# Reshaping a minibinder against a Megasphaera elsdenii RAMP protein

The target was a RAMP superfamily CRISPR-associated protein from *Megasphaera elsdenii*, or possibly one domain of it.

Target sequence: MGKVTVTIKTLSPLHLGSGQENIIVDSDVVHDQYGMPYFPAKRFRGALYESALELAEMGAGREALTVDNINTFFGRNTSSENALRISNFYLTDEGASYESLCDQWKYLQHEYSELLTPEDVLSVYTTMRYYTSIHPENGVALYGSLHTMRVVKKGTVFQGTIEWDHDVFDLPSVDVAYQKDTGKKEKKSHQKRSYRKKTYRKKADKSQTKSHTEEIIELMLANLRFVGTKRNRGLGAIRCEIK

Starting 75-residue minibinder: KKKKKNPFSIAFNNKLDKLEKEIDKKGKFNKKLRKKIKELKELVKFFKNKEFNFDDLDDFAKELKKVKKEVKKDL

Predicted complex (target, then binder):
Amino acid sequence: MGKVTVTIKTLSPLHLGSGQENIIVDSDVVHDQYGMPYFPAKRFRGALYESALELAEMGAGREALTVDNINTFFGRNTSSENALRISNFYLTDEGASYESLCDQWKYLQHEYSELLTPEDVLSVYTTMRYYTSIHPENGVALYGSLHTMRVVKKGTVFQGTIEWDHDVFDLPSVDVAYQKDTGKKEKKSHQKRSYRKKTYRKKADKSQTKSHTEEIIELMLANLRFVGTKRNRGLGAIRCEIK
Amino acid sequence: KKKKKNPFSIAFNNKLDKLEKEIDKKGKFNKKLRKKIKELKELVKFFKNKEFNFDDLDDFAKELKKVKKEVKKDL
């Protein structure tokens, strides 16, 4: 089992769509009641899963990083769906914690509600982008299709946690043929002693060393460089790091 | 050498900029209101280098409220 704190920094503007329109924008971003954008846990979980699958396909770096192990870790193909818990990722700024920022915005919005609204808070952390729709049949811009979209500013930092119950990537993927060698050391009776008998990890020493699971999470995070479908518009570049 | 602005300063500057644009839109020249908005923008610079001081914020909010009320007077 383990837990890490993770930061997400936007390297380009980021649209985390809420699926809602409002009077001000045609495509809004996910934000809390105070107007602060955040990165939803379900969105990050999906992006992290896709990053893991990419690494497995590339054969990048670890024998334990297989599609089967990834699916087990993410609770797919099993009944253990809550073994991996990812929090929402909330905003941090200039060394101020999310809780501190919330307290200050909450005070201002409560005491001076006529002057500061959640929209004013959004204006600190977001900006507006414009785009047009293309007519699907002929590929020309649709008249009157200019739309507004809110995006999280470049350089915004979100923080959250990844917590897991099972060190799936630390458990040996034991090859049955590999285990047929009982570890008997008989030079004359068998060819090479190239097969090793120690494929199992020693249990219960997690407090002393970084787990293989944590190292693989670092790889998944390092490989997670974009989110969303608007990459071709210069959106969604991110950098994720364990804190 | 990156200079980061206080998020509360940014919010208040955005608010003051909106008020200036509203005055410009109405086509009225109001020297008093523009002078007051300029004074409030100077006070916002004070927030750049320190944590919230709630007494200073109360004074600022009272003055901003007065300016907002005056801008809403169309006649």

The target's site comprised a helical stretch (Gln104, Trp105, Tyr107, Leu108), a loop (Tyr112, Glu114, Leu115, Leu116) and another helical segment (Asp120, Ser123, Val124). The binder faced it mainly with helices 1 and 3. Nothing here was measured; every structure and effect was predicted.

Each candidate was built on the running best, initially the starting design. Substitutions always refer to the binder.

## 1. p.Phe8Glu/p.Leu57Val

At first look, p.Phe8Glu/p.Leu57Val seemed to hurt predicted binding severely, leaving no reliable pose. In helix 1, Phe8 had rested against the target's Gln104, Trp105 and Leu108, while Leu57 in helix 3 only grazed the site. A charge on that largely nonpolar patch was the likelier problem, though neither substitution was tested alone. Both were dropped.

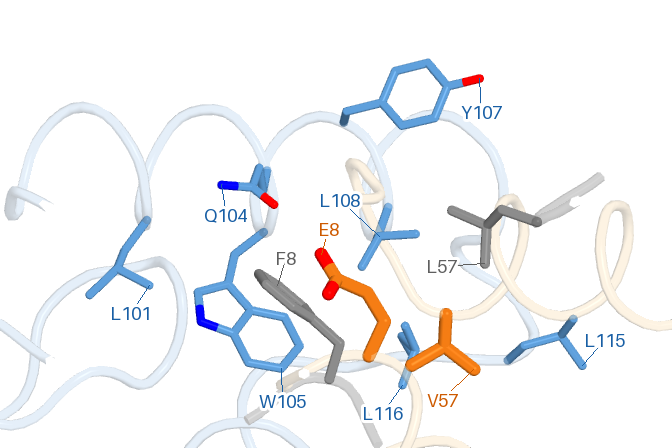
The p.Phe8Glu/p.Leu57Val variant laid onto the earlier pose near Gln104, Trp105 and Leu108, with old side chains gray, new ones orange and target residues blue. Dashes in these pictures mark polar contacts in a single prediction; the text counts only contacts that most of the models share.

## 2. p.Ala11Phe

The predicted affinity conferred by p.Ala11Phe exceeded that of the running best. Ala11, in helix 1, had reached only the target's Trp105; phenylalanine also reached Leu116 and Asp120. The ring probably filled space that a methyl group left empty. Nearby, binder Pro7 gained contact with target Tyr125, although binder Asn14 lost its hydrogen bond to Ser123. This became the running best.

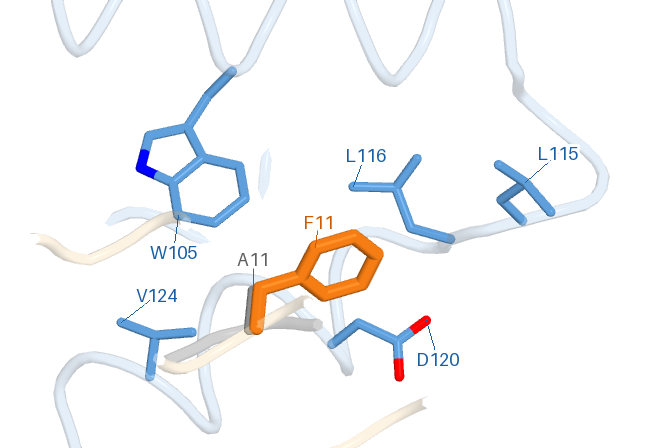
Close-up of p.Ala11Phe with target Trp105, Leu116 and Asp120.

## 3. p.Lys62Pro

Against the target, the p.Lys62Pro variant was predicted to perform far worse than the running best. Lys62 had leaned on the target's Tyr112, and with proline the complex could not be modelled reliably. Proline lacks a backbone amide hydrogen and probably disrupted helix 3. Lysine stayed.

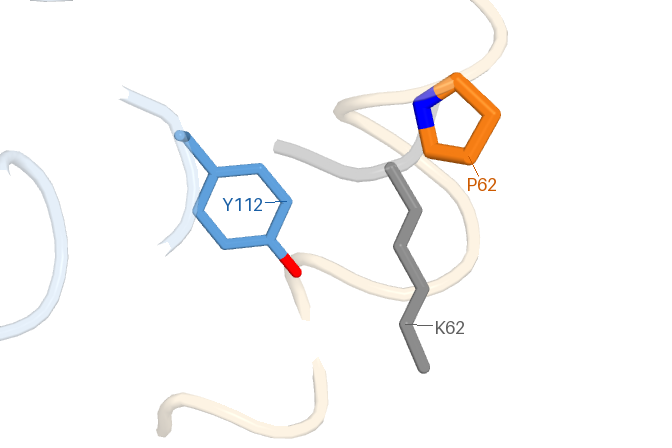
Close-up of p.Lys62Pro with target Tyr112.

## 4. p.Leu57Phe/p.Asp58Phe

With p.Leu57Phe/p.Asp58Phe, modelled binding appeared greatly diminished, and the pose became uncertain. Leu57 had lain against the target's Gln104 and Leu108, while Asp58 hydrogen-bonded to Tyr107 and Tyr112. Phenylalanine could not make those bonds, and adjacent rings may also have crowded helix 3's binding face. The pair was discarded.

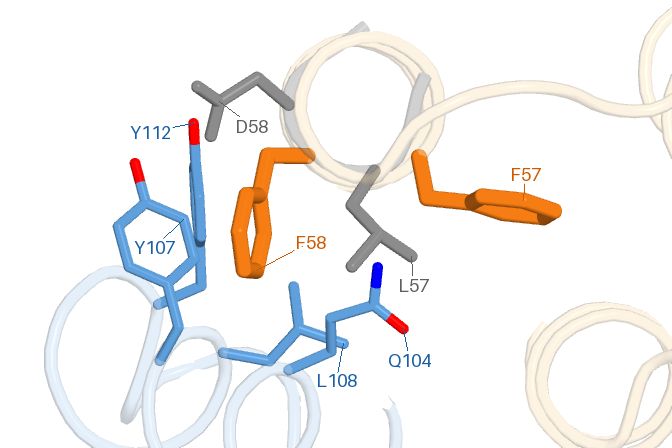
The p.Leu57Phe/p.Asp58Phe variant laid onto the earlier pose near Gln104, Tyr107, Leu108 and Tyr112.

## 5. p.Leu57Asn/p.Ala61Met

For p.Leu57Asn/p.Ala61Met, the computed effect was favorable for binding. Asn57 traded leucine's nonpolar contacts for a hydrogen bond to the target's Gln104. One turn along helix 3, Ala61 had touched only Tyr112, whereas the long, flexible methionine extended to Leu115 and Leu116 too. Either change could have outweighed the lost salt bridge between binder Lys65 and target Glu114. Both were carried forward.

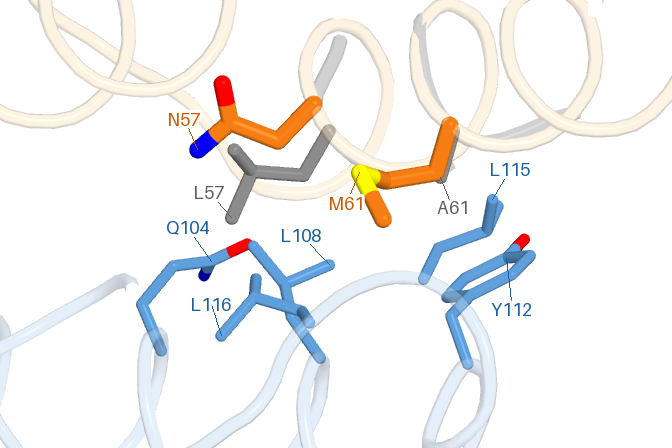
Close-up of p.Leu57Asn/p.Ala61Met with target Gln104, Tyr112, Leu115 and Leu116.

## 6. p.Phe8Met/p.Asn57Gln

An initial reading of p.Phe8Met/p.Asn57Gln suggested much weaker predicted binding. Met8 retained contact with the target's Gln104, Trp105 and Leu108 but missed Leu101, which Phe8 had reached. Gln57 merely brushed Gln104, without asparagine's hydrogen bond. Ring shape and amide reach may both have mattered, despite the conservative chemistry. Neither substitution was kept.

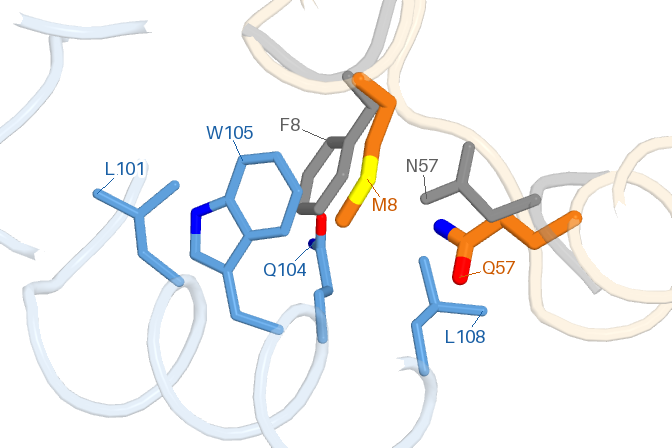
Close-up of p.Phe8Met/p.Asn57Gln with target Leu101, Gln104, Trp105 and Leu108.

## 7. p.Lys68Leu

The affinity expected with p.Lys68Leu trailed that of the running best by a wide margin. Leucine, late in helix 3, touched the target's Glu114 and Leu115 but could not reproduce lysine's hydrogen bond to the Glu114 backbone. Binder Asp58 also lost its hydrogen bonds to target Tyr112, so the cost may have involved a shift along the helix. Lys68 remained.

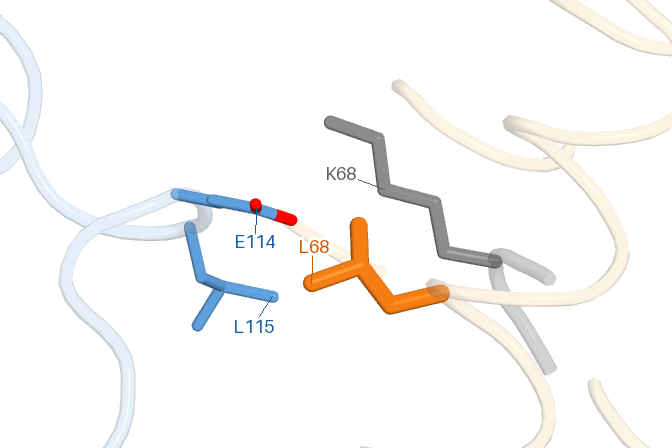
Close-up of p.Lys68Leu with target Glu114 and Leu115.

## 8. p.Lys15Leu

The p.Lys15Leu variant performed worse against the target than the running best in the prediction. From helix 1, Lys15 had formed a salt bridge with the target's Asp120 and a hydrogen bond to the Leu115 backbone. Leucine offered only nonpolar contact with Leu115, apparently a poor exchange for an amino group that served both partners. It was not retained.

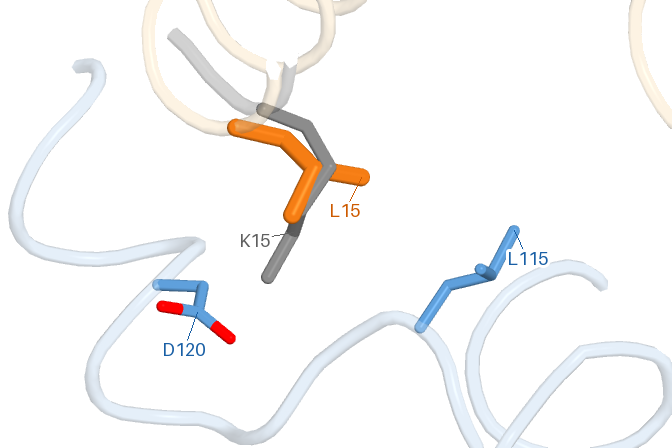
Close-up of p.Lys15Leu with target Leu115 and Asp120.

## 9. p.Lys4Phe/p.Phe11Tyr

In the presence of p.Lys4Phe/p.Phe11Tyr, predicted binding appeared essentially unaffected. Lys4, in the N-terminal loop, had skimmed the target's Asp93 and Glu94, and Phe4 found no lasting partner. Tyr11 preserved the ring's contacts and added a hydrogen bond to the target's Leu115 backbone, but binder Lys15 lost its salt bridge with Asp120. Gains and losses may have cancelled, and the running best stood.

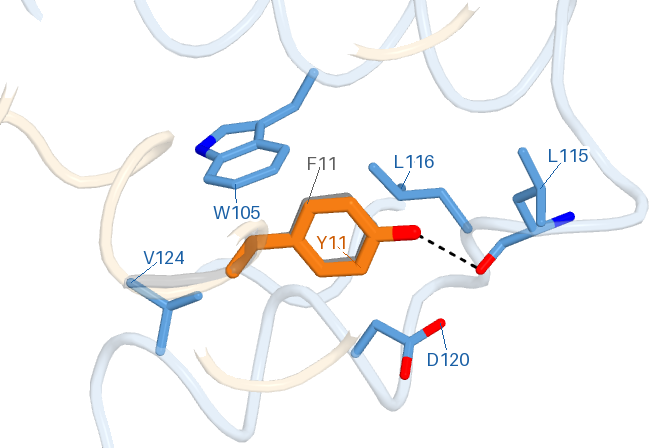
Close-up of p.Phe11Tyr with target Trp105, Leu115, Leu116 and Asp120.

## 10. p.Lys69Phe

The computed effect of p.Lys69Phe was strongly unfavorable for binding, with no dependable pose. Lys69, in helix 3, had made no persistent contact with the target, so the contacts did not explain the result. The substitution was dropped.

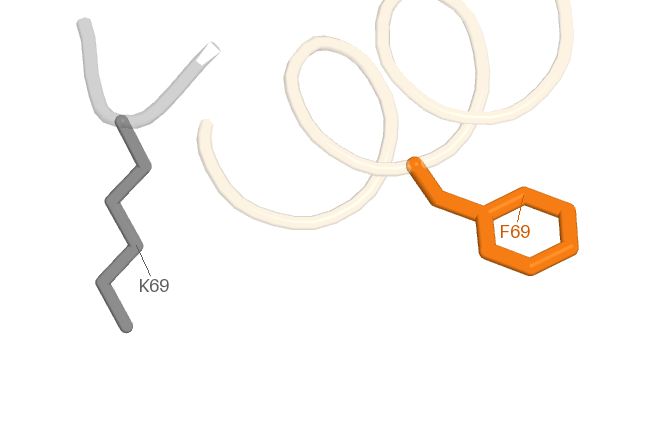
The p.Lys69Phe variant laid onto the earlier pose, with no target residue close enough to draw.

## 11. p.Phe11Lys/p.Asp58Tyr

On first assessment, p.Phe11Lys/p.Asp58Tyr seemed to damage predicted binding badly, and the binder could not be placed with confidence. Lysine replaced the ring lying against the target's Trp105 and Leu116 with a charged chain. Tyrosine replaced the compact carboxylate bonded to Tyr107 and Tyr112. Either loss could have been responsible, and both substitutions were set aside.

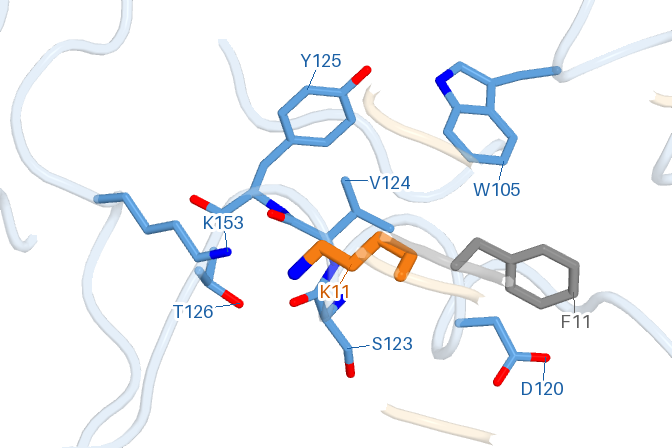
The p.Phe11Lys substitution, with the variant laid onto the earlier pose near Trp105, Asp120 and Val124.

## 12. p.Lys4Arg/p.Phe11Gly

The modelled affinity with p.Lys4Arg/p.Phe11Gly fell far below that of the running best, and no trustworthy pose emerged. Arginine conserved the charge at a marginal position. Glycine was the more plausible cause, since it removed the side chain facing the target's Trp105 and Leu116 and tends to destabilize helices. Neither was carried forward.

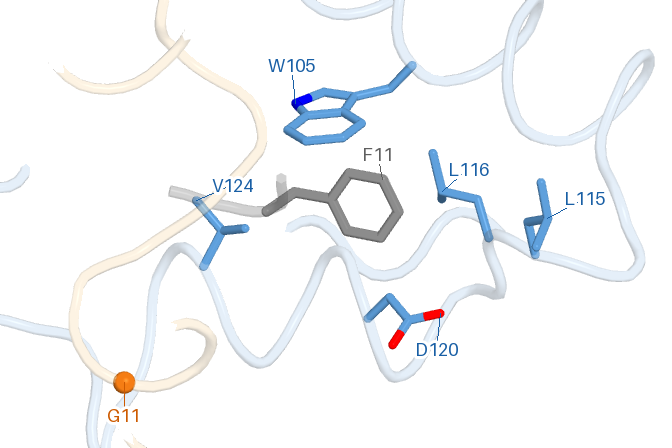
The p.Phe11Gly substitution, with the variant laid onto the earlier pose near Trp105, Leu116 and Asp120.

## 13. p.Asn57Ile/p.Lys68Leu

The p.Asn57Ile/p.Lys68Leu variant was predicted to perform on par with the running best. Ile57 exchanged the hydrogen bond to the target's Gln104 for nonpolar contact with Leu108. Leu68 again lacked the bond to the Glu114 backbone, but this time binder Asp58 kept its bonds to Tyr112. Comparison with candidate 7 suggested that isoleucine offset the cost of Leu68, perhaps by steadying helix 3. Without a net gain, neither was adopted.

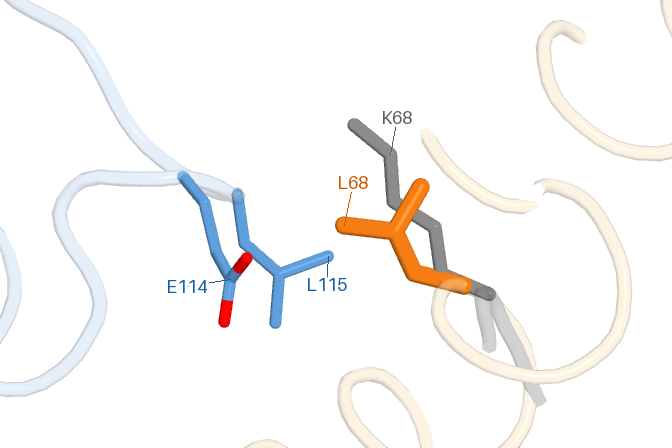
Close-up of p.Lys68Leu with target Glu114 and Leu115.

## 14. p.Phe11Arg/p.Lys68Arg

With p.Phe11Arg/p.Lys68Arg, computed binding appeared sharply reduced, leaving the pose unresolved. Although the target's Asp120 lay nearby, arginine at position 11 probably suited Trp105 and Leu116 poorly. Arg68 kept the positive charge but changed the shape of the group that had bonded to the Glu114 backbone. Their effects could not be separated, and the pair was discarded.

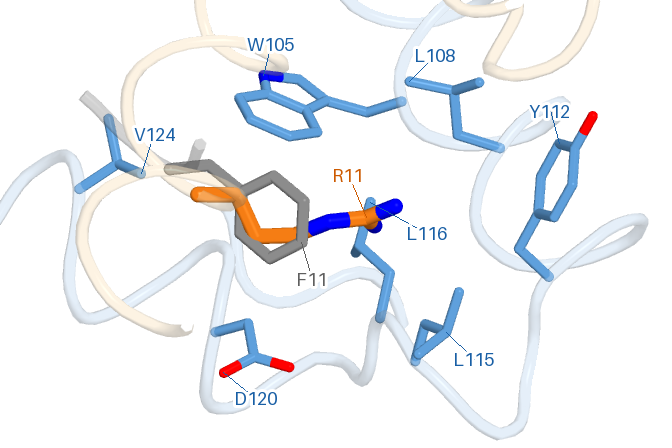
The p.Phe11Arg substitution, with the variant laid onto the earlier pose near Trp105, Leu116 and Asp120.

## 15. p.Asn14Gln/p.Phe54Pro

For p.Asn14Gln/p.Phe54Pro, the predicted effect on binding was favorable. Asn14, in helix 1, had scarcely reached the target's Ser123; the longer glutamine settled against it and hydrogen-bonded to its backbone. Pro54 kept phenylalanine's contact with Gln104 but gave up Tyr107, while binder Phe52 gained contact with Gln104. Unlike position 62, position 54 lay at the start of helix 3, where proline is usually tolerated. Both were kept, with their separate contributions unknown.

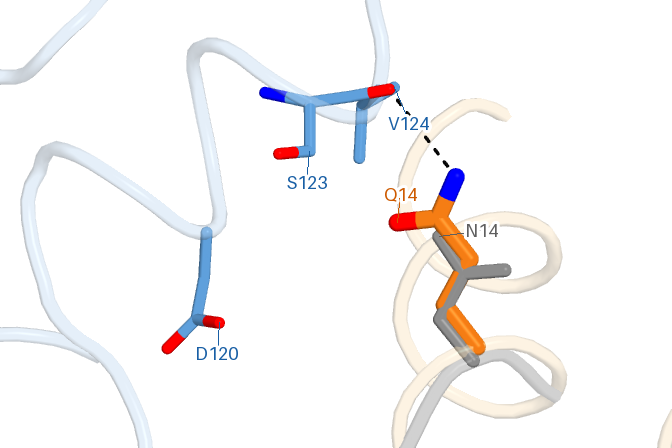
Close-up of p.Asn14Gln with target Asp120, Ser123 and Val124.

## The resulting design

Candidate 15 was the overall best, carrying p.Ala11Phe/p.Asn14Gln/p.Phe54Pro/p.Leu57Asn/p.Ala61Met. Its interface was modelled confidently, and its predicted binding far exceeded that of the starting design.

Final sequence: KKKKKNPFSIFFNQKLDKLEKEIDKKGKFNKKLRKKIKELKELVKFFKNKEFNPDDNDDFMKELKKVKKEVKKDL

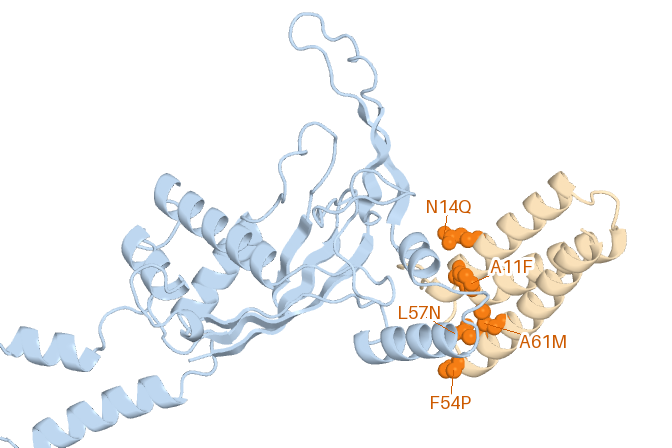
The whole final complex, with the target pale blue, the binder pale orange and side chains differing from the start as orange spheres.

## What the target wanted from a binder

The predictions favored aromatic side chains at binder positions 8 and 11, covering the target's surface around Trp105, Leu108 and Leu116. Phe11 was the only gain isolated by a single substitution, and tyrosine seemed acceptable there. Met61 extended nonpolar coverage across the target's Tyr112 and Leu115.

Around that core, they favored polar groups with suitable reach: binder Gln14 for the Ser123 backbone, Lys15 for Asp120 and the Leu115 backbone, Asp58 for Tyr107 and Tyr112, and Lys68 for the Glu114 backbone. Binder position 57 accommodated asparagine or isoleucine depending on context, and in the final model Asn57 lay against the target's Leu108.

They disfavored proline within helix 3, leucine at 15, leucine at 68 on its own and, for unclear reasons, phenylalanine at 69. Charges at 8 or 11, glycine at 11 and aromatic rings at 58 also looked worth avoiding, although that evidence came only from paired substitutions.